# Side-chain requirements of an antibody interface with an FeS cluster biogenesis protein

The target was an FeS cluster biogenesis domain-containing protein: MDTSVVEKNSTTTTVILTELAAHQVKEAMVLEGAQGQALRVGVKGGGCSGLQYLLDFAETPLEDDLVDEQHGVKLFIDPFSAEQLSGTVIDFVDDLNGTGFKFENPNVSNSCGCGNSCNCG

The starting binder was an antibody Fv: VH: QITLKESGPTLVKPTQTLTLTCTFSGFSLSSALVEVSWIRQPPGKALEWLASIRRKDRKYNNPSLKSRLTVTKDTSKNQVVLTMTNMDPVDTATYYCARILLLHPGYGTFSVWGQGTLVTVSS VL: DIQMTQSPSSLSTSVGDRVTITCRASQGIDYGLAWYQQKPGKAPKLLIYAASYLKSGVASRFSGSGSGTDFTFTISSLQPEDVATYFCQQSLNYPFTFGQGTKLEIK

The two are predicted to dock like this:
């Protein structure tokens, strides 16, 4: 019989920024004059168009932001985005097929539960 | 500070080739995060994207002008060069260079612009 | 090419009024839409990217909404310094394309 507590998400990784992605974020901060700021990670959508990911810079967290730091990059993530992005890996790819940040979100196929498509609204 | 500046001739005769140079500072095309683009605006009309270039000579040209456009770069001089052949009076426009920061997946927005240079195509 | 149809082409209204400008894409572009302000003799200035995200340093009276094909740009309370031409741009696919613009004037 389970008498344990429901785990707090304080130990659950919400978003994982790879070392390569973090390096590119720091470079982007220099390019935008945002050194010392944080990376805001967000998402919206989830209907038939799918999730829309956002990376932007922010100086201060909003009141309810989750605050994290990975590879020397501070992260601000609003609670809604944190829920949608749980377990997402933000990586950076630079190969012959394309260059940019890549979101690998494990929740896309499982989080919907609709049977046909997670993206139908 | 990030700046871009367009330079080149302001008057070109029909059929001639236009060569414009974008000189920029505060960033480098050796960065995987940067795309530099050429965009023009005929007087009183909409903006038209012409071409873009990234590192590793990755280039993108507007298909409607593809055979007329060449974009090249000199990373050591922080320059991007647009060459546009067979100029016609309808090509009279202000020509801008602009930068895209490849931070957002799949979205190409022009966050920093040069001041623009008016190129008049006339006899 | 994805055609961007913007309306109205011009608008004259009073300081303090709410301004609404619409932009329609000829095919779905998800959230890949930007809004620019251009004052006479100046290069465009980015206001909104990804349909609804305000560029840093842009006044909070500006906002955007929409997804897919139908997008809206709003100024909640028009100020004198907002006199300009406003353009939408689809930013998802090459070739990037722009709306024809909306010229905003104050009565």
């Amino acid at each position: 019989m389970d008498t344990s507590v429901v785990e707090k998400n304080s130990t659950t990784t919400t978003v994982i920024l790879t070392e390569l992605a973090a390096h590119q974020v720091k470079e982007a901060m220099v390019l935008e004059g945002a050194q010392g700021q944080a990376l805001r990670v967000g998402v919206k959508g989830g209907g038939c168009s799918g999730l829309q990911y956002l990376l932007d810079f922010a100086e201060t967290p909003l009141e309810d932001d989750l605050v994290d730091e990975q590879h020397g990059v501070k992260l601000f993530i609003d609670p809604f985005s944190a829920e949608q992005l749980s377990g997402t890996v933000i990586d950076f790819v630079d190969d012959l097929n394309g260059t940019g940040f890549k979101f690998e979100n494990p929740n896309v196929s499982n989080s919907c539960g609709c049977g046909n498509s997670c993206n139908c609204g | 500070q990030i700046t871009l500046k367009e330079s080149g001739p302001t008057l070109v005769k029909p059929t001639q080739t236009l060569t414009l140079t974008c000189t920029f500072s505060g960033f480098s095309l050796s960065s995987a995060l940067v795309e530099v683009s050429w965009i023009r605006q005929p007087p009183g009309k909409a903006l038209e994207w012409l071409a873009s270039i990234r590192r590793k000579d990755r280039k993108y040209n507007n298909p409607s002008l593809k055979s007329r456009l060449t974009v090249t770069k000199d990373t050591s001089k922080n320059q991007v060069v647009l060459t546009m052949t067979n100029m016609d009076p309808v090509d009279t426009a202000t020509y801008y260079c602009a930068r895209i920061l490849l931070l957002h997946p799949g979205y190409g927005t022009f966050s920093v612009w040069g001041q623009g240079t008016l190129v008049t195509v006339s006899s | 090419d994805i055609q961007m149809t913007q309306s109205p082409s011009s608008l004259s209204t009073s300081v303090g009024d709410r301004v609404t400008i619409t932009c329609r894409a000829s095919q779905g572009i998800d959230y890949g839409l930007a809004w620019y302000q251009q004052k006479p003799g100046k290069a465009p200035k980015l206001l909104i990217y990804a349909a609804s995200y305000l560029k840093s340093g842009v006044a909070s009276r500006f906002s955007g909404s929409g997804s897919g094909t139908d997008f809206t740009f709003t100024i909640s309370s028009l100020q004198p310094e907002d006199v300009a031409t406003y353009f939408c741009q689809q930013s998802l696919n090459y070739p990037f394309t722009f709306g024809q613009g909306t010229k905003l004037e104050i009565k």

Numbering is sequential along each chain; H: and L: mark heavy- and light-chain residues, and target residues have no prefix. The site comprised a hydrophobic patch between a helix (A28, L31) and strands (L55, F57, F101), acidic borders (E32, D56, D94), and a polar flank (K44, Q52). All structures and outcomes were computed, not measured. Each round modified the baseline, the best design so far.

## The strand face and polar flank

Round 1 combined A to P at position H:32 with G to Y at position H:106 and was predicted to strengthen binding. The proline kept alanine's packing against F92 and also reached D94. Where glycine had made no stable contact, the tyrosine lay against Q52, Y53 and G113 and hydrogen-bonded to the C112 backbone. Either substitution could have helped by burying more surface, and both entered the baseline.

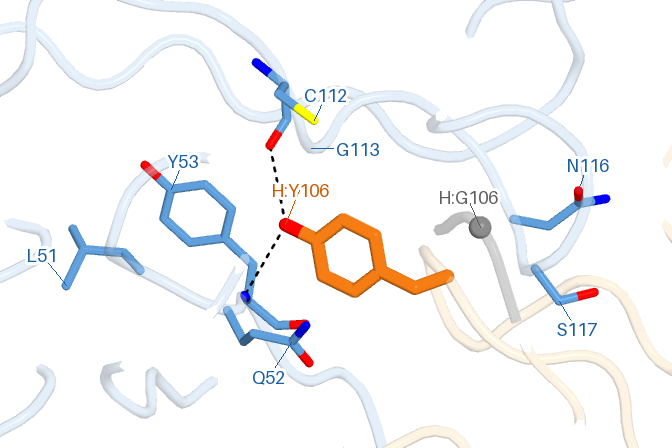
G to Y at position H:106 near Q52, Y53, C112 and G113, with the old side chain gray, the new orange and target residues blue. Dashes in these pictures mark polar contacts in a single prediction; only those that persist from model to model count as bonds in the text.

In round 2, P to F at position H:105, Y to H at position L:31 and Y to E at position L:53 were together expected to reduce affinity. The phenylalanine packed against Y53, which proline had only grazed, the histidine hydrogen-bonded to Q52, and the glutamate added a salt bridge to K44. However, hydrogen bonds from L:Y31 to the G45 backbone and from H:Y107 to Q52 disappeared, perhaps outweighing those gains.

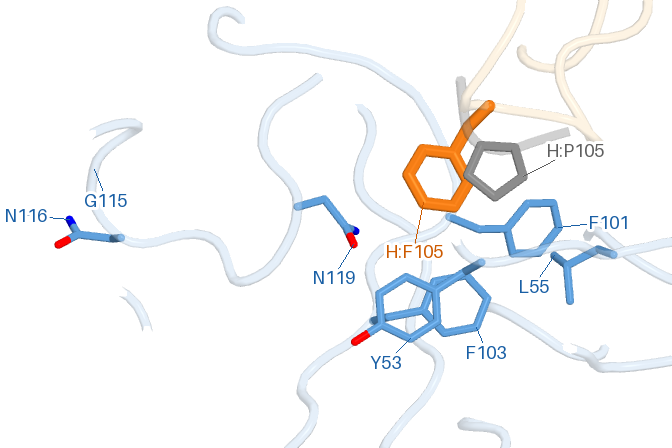
P to F at position H:105, with target Y53, L55, F101 and F103.

Round 3, L to T at position H:103 with Y to E at position L:49, was predicted to be severely damaging. The leucine had rested on L55, F57 and F101, and the tyrosine had hydrogen-bonded to D56. The variant could not be placed reliably, so its contacts were unknown. Plausibly, threonine was too small and polar for the patch, or glutamate repelled D56.

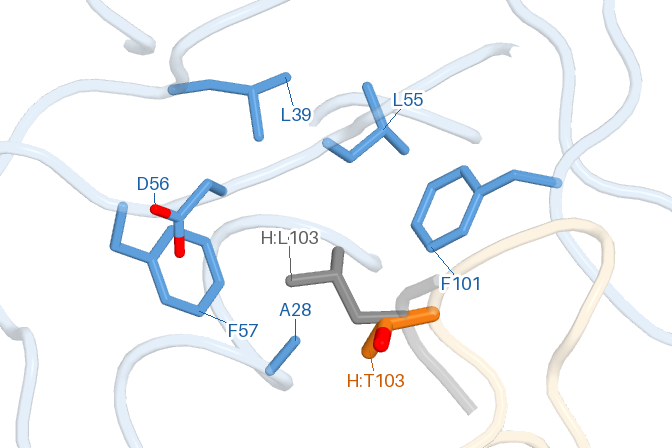
L to T at position H:103, with L55, F57 and F101.

Round 4 paired L to F at position H:103 with P to V at position H:105 and left predicted binding about the same. The aromatic ring retained leucine's contacts and added A28, L39 and D56, while valine, like proline, only brushed the target. The loss of H:Y106 packing against Y53 and of a hydrogen bond from L:D30 to Q52 may have offset this. The baseline stood.

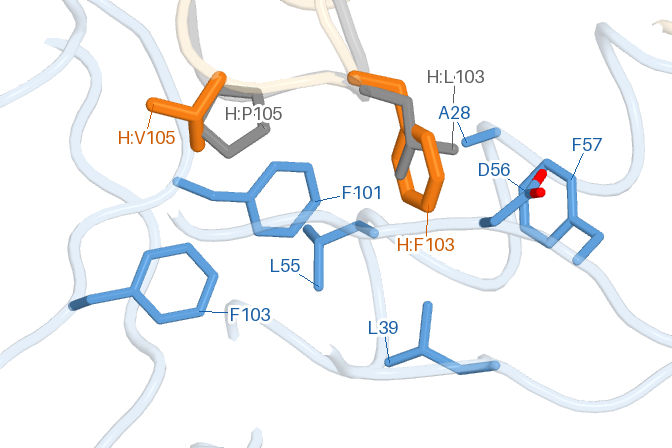
L to F at position H:103 and P to V at position H:105, with A28, L39, L55 and F57.

In round 5, L to F at position H:103 with Y to S at position L:53 came out ahead in the prediction. Phenylalanine again spread across the patch, whereas serine gave up tyrosine's packing against K44 and L54. Fuller hydrophobic packing was a possible cause, but round 4 suggested that the accompanying substitution mattered too. Both were carried forward.

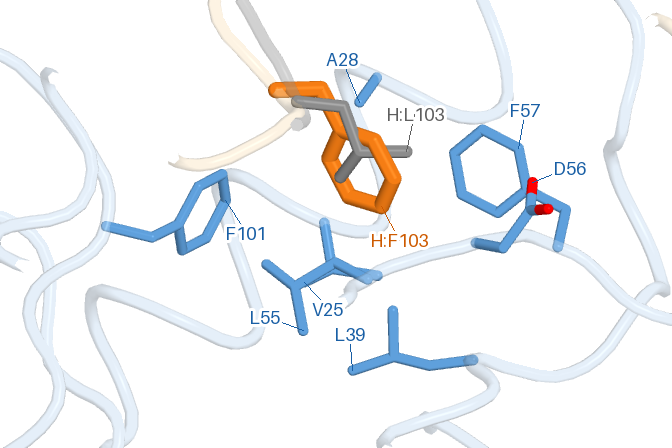
L to F at position H:103, with A28, L39, L55, F57 and F101.

## The hydrophobic patch and neighbouring loop

Round 6 introduced V to M at position H:34 and R to Q at position H:58, which were predicted to weaken binding greatly. Methionine packed against L31, which valine had scarcely reached. Glutamine kept arginine's hydrogen bond to T99 but lost that to the D95 backbone. Removing positive charge beside this acidic stretch may have been costly, although methionine could also have disturbed its own loop.

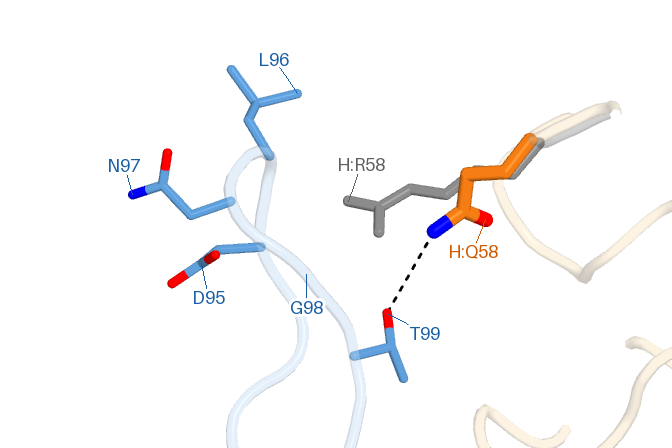
R to Q at position H:58, with D95, L96 and T99.

Round 7 combined L to F at position H:102, F to G at position H:103 and D to G at position L:30, and was expected to reduce affinity sharply. H:G103 lost the ring's extensive packing, L:G30 lost the hydrogen bond to Q52, and H:F102 found no stable partner where leucine had grazed F101. The binder also shifted. Emptying the hydrophobic patch was the likeliest cause, though it was not tested alone.

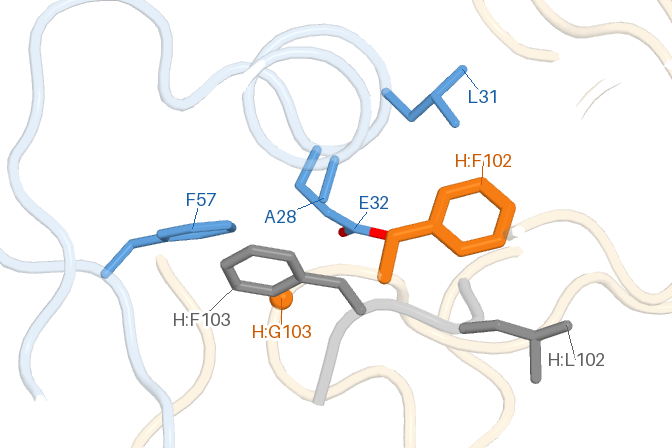
F to G at position H:103 and L to F at position H:102 near A28, L31, E32 and F57, with the old binder superimposed on the new pose.

With L to V at position H:33 and S to K at position H:111, round 8 came out far behind in the prediction. Valine retained Q24, E27 and F92 but no longer reached A28 or L31, and the binding orientation changed. Lysine, like serine, made only marginal contact with E32. This suggested that leucine's length helped seat the binder against the helix.

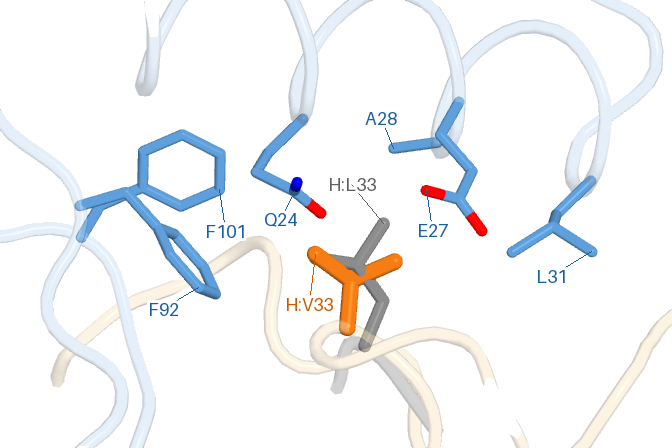
L to V at position H:33, with Q24, E27, A28, L31 and F92.

Round 9, F to W at position H:103 with P to Q at position H:105, was predicted to weaken binding. Tryptophan contacted the same residues as phenylalanine, while glutamine lost the packing that proline now made against target L55 and F103. The binder moved, possibly to accommodate the larger ring. The round 5 design remained the baseline.

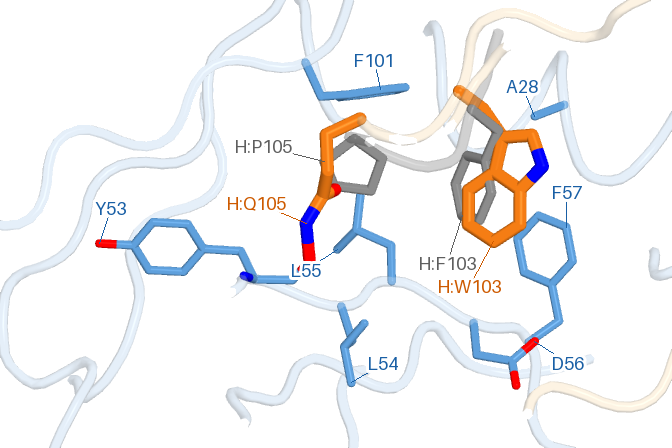
F to W at position H:103 and P to Q at position H:105, with Y53, L55, F57 and F101.

## The acidic borders and heavy-chain loops

In round 10, H to Y at position H:104, P to V at position H:105 and T to E at position H:109 were expected to enhance affinity. Tyrosine kept histidine's packing against D56 but not its hydrogen bond to the L55 backbone. Valine lay against L54 instead of target L55 and F103, and H:Y106 gained a hydrogen bond to Q52. Position H:109 had no stable contact before or after. These exchanges did not clearly explain the gain; all three substitutions joined the baseline.

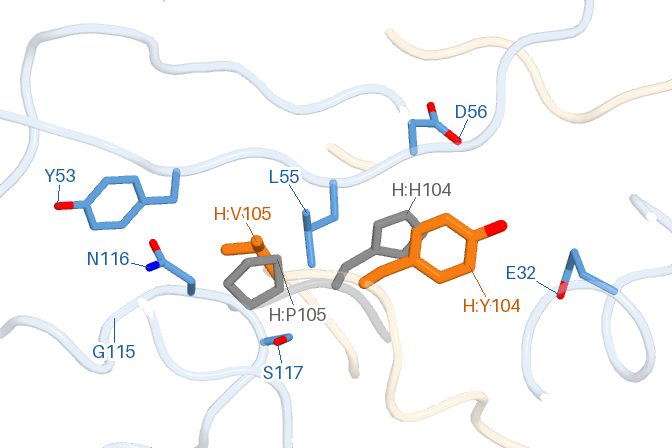
P to V at position H:105 and H to Y at position H:104, with E32, Y53, L55 and D56.

Round 11 brought together R to H at position H:55, Y to F at position H:60 and L to F at position H:102, and was predicted to be damaging. Histidine replaced arginine's salt bridge to D94 with a hydrogen bond and packing against D94 and T99. The other two positions remained largely unengaged. Although H:Y104 gained hydrogen bonds, H:V105 lost L54 and H:Y106 lost its bond to Q52, so the cost may have been indirect.

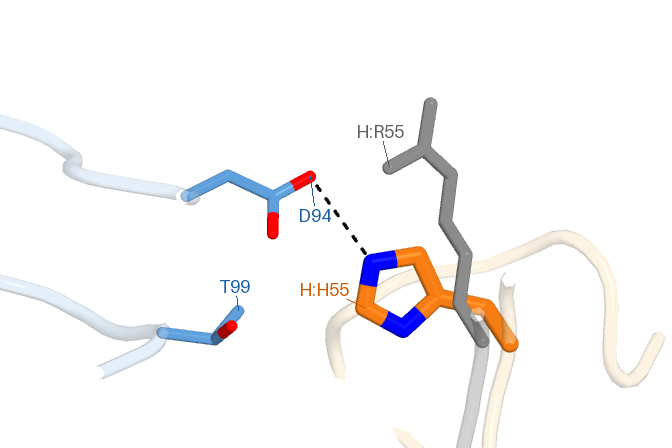
R to H at position H:55, with D94 and T99.

In round 12, R to H at position H:55 with K to N at position H:56 was predicted to be tolerated, with little change. Histidine again hydrogen-bonded to D94, while asparagine lost lysine's bond to that residue's backbone. The salt bridge thus appeared dispensable, making its loss an unlikely sole explanation for round 11. Neither substitution was retained.

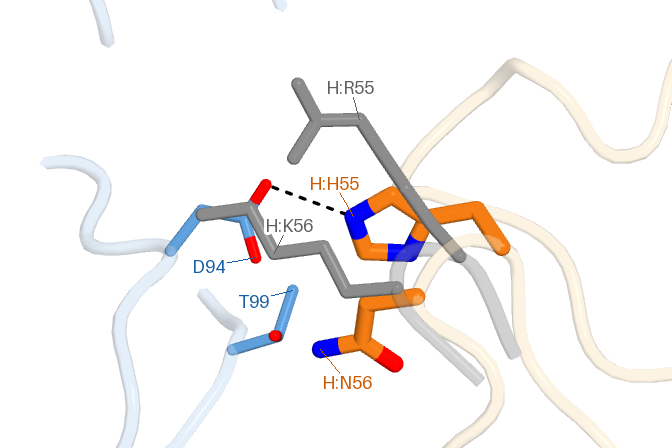
R to H at position H:55 and K to N at position H:56, with D94 and T99.

Round 13, L to F at position H:102 with G to E at position L:32, came out behind in the prediction. Phenylalanine packed against T99, whereas leucine had skimmed G100 and F101. The glutamate, like glycine, had no stable partner, but L:D30 lost packing against Q52 and L:Y49 against D56. These light-chain losses may have outweighed new heavy-chain interactions, including a salt bridge from H:R58 to D94.

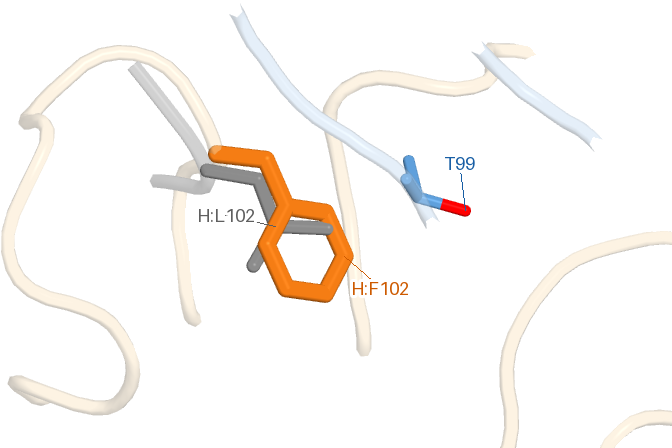
L to F at position H:102, with T99.

Round 14 combined L to N at position H:101 with Y to I at position H:104 and was predicted to weaken binding substantially. Leucine had packed against L31 and E32, and tyrosine against D56, but neither replacement held a contact. H:L33 also lost Q24 and E27, suggesting wider loosening along the helix, whose nonpolar surface would suit asparagine poorly.

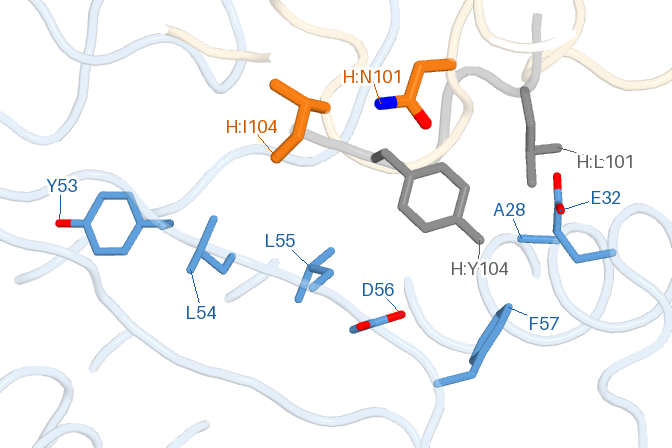
Y to I at position H:104 and L to N at position H:101, with A28, E32, L55 and D56.

## The interface as a whole

The best design was that of round 10, expected to have far higher affinity than the starting antibody: VH: QITLKESGPTLVKPTQTLTLTCTFSGFSLSSPLVEVSWIRQPPGKALEWLASIRRKDRKYNNPSLKSRLTVTKDTSKNQVVLTMTNMDPVDTATYYCARILLFYVYYGEFSVWGQGTLVTVSS VL: DIQMTQSPSSLSTSVGDRVTITCRASQGIDYGLAWYQQKPGKAPKLLIYAASSLKSGVASRFSGSGSGTDFTFTISSLQPEDVATYFCQQSLNYPFTFGQGTKLEIK

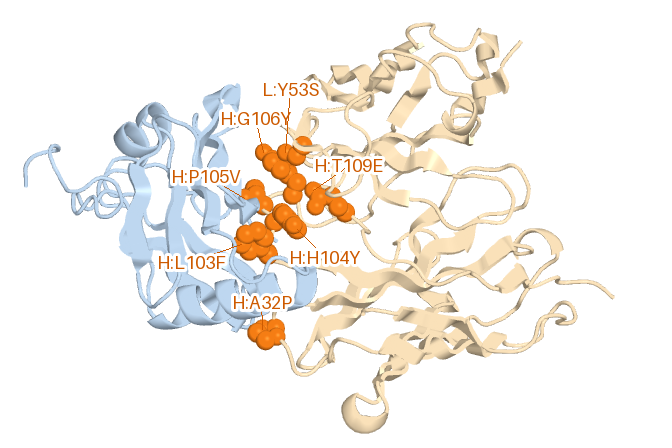
The final complex, with the target pale blue, the binder pale orange and side chains differing from the start as orange spheres.

Because substitutions were always combined, preferences at single positions remained inferences. The predictions favored a hydrophobic centre, with leucines at H:33 and H:101 against the helix and phenylalanine at H:103 among A28, L39, L55, F57 and F101. Around it, they favored proline at H:32, tyrosines at H:104 and L:49 beside D56, and tyrosines at H:106 and L:31 beside Q52, where rings could pack and hydroxyls could hydrogen-bond. Basic residues faced the acidic borders, with H:R99 and L:K55 pairing with E32 and H:R58 reaching the L96 backbone, although charge at H:55 and H:56 appeared optional.

The predictions disfavored designs with smaller or polar residues in the hydrophobic centre, glutamine at H:58, glutamate facing D56, or phenylalanine at H:102. Designs with tryptophan at H:103, or phenylalanine or glutamine at H:105, also fell behind, suggesting that this target called for a close hydrophobic fit more than for added bulk.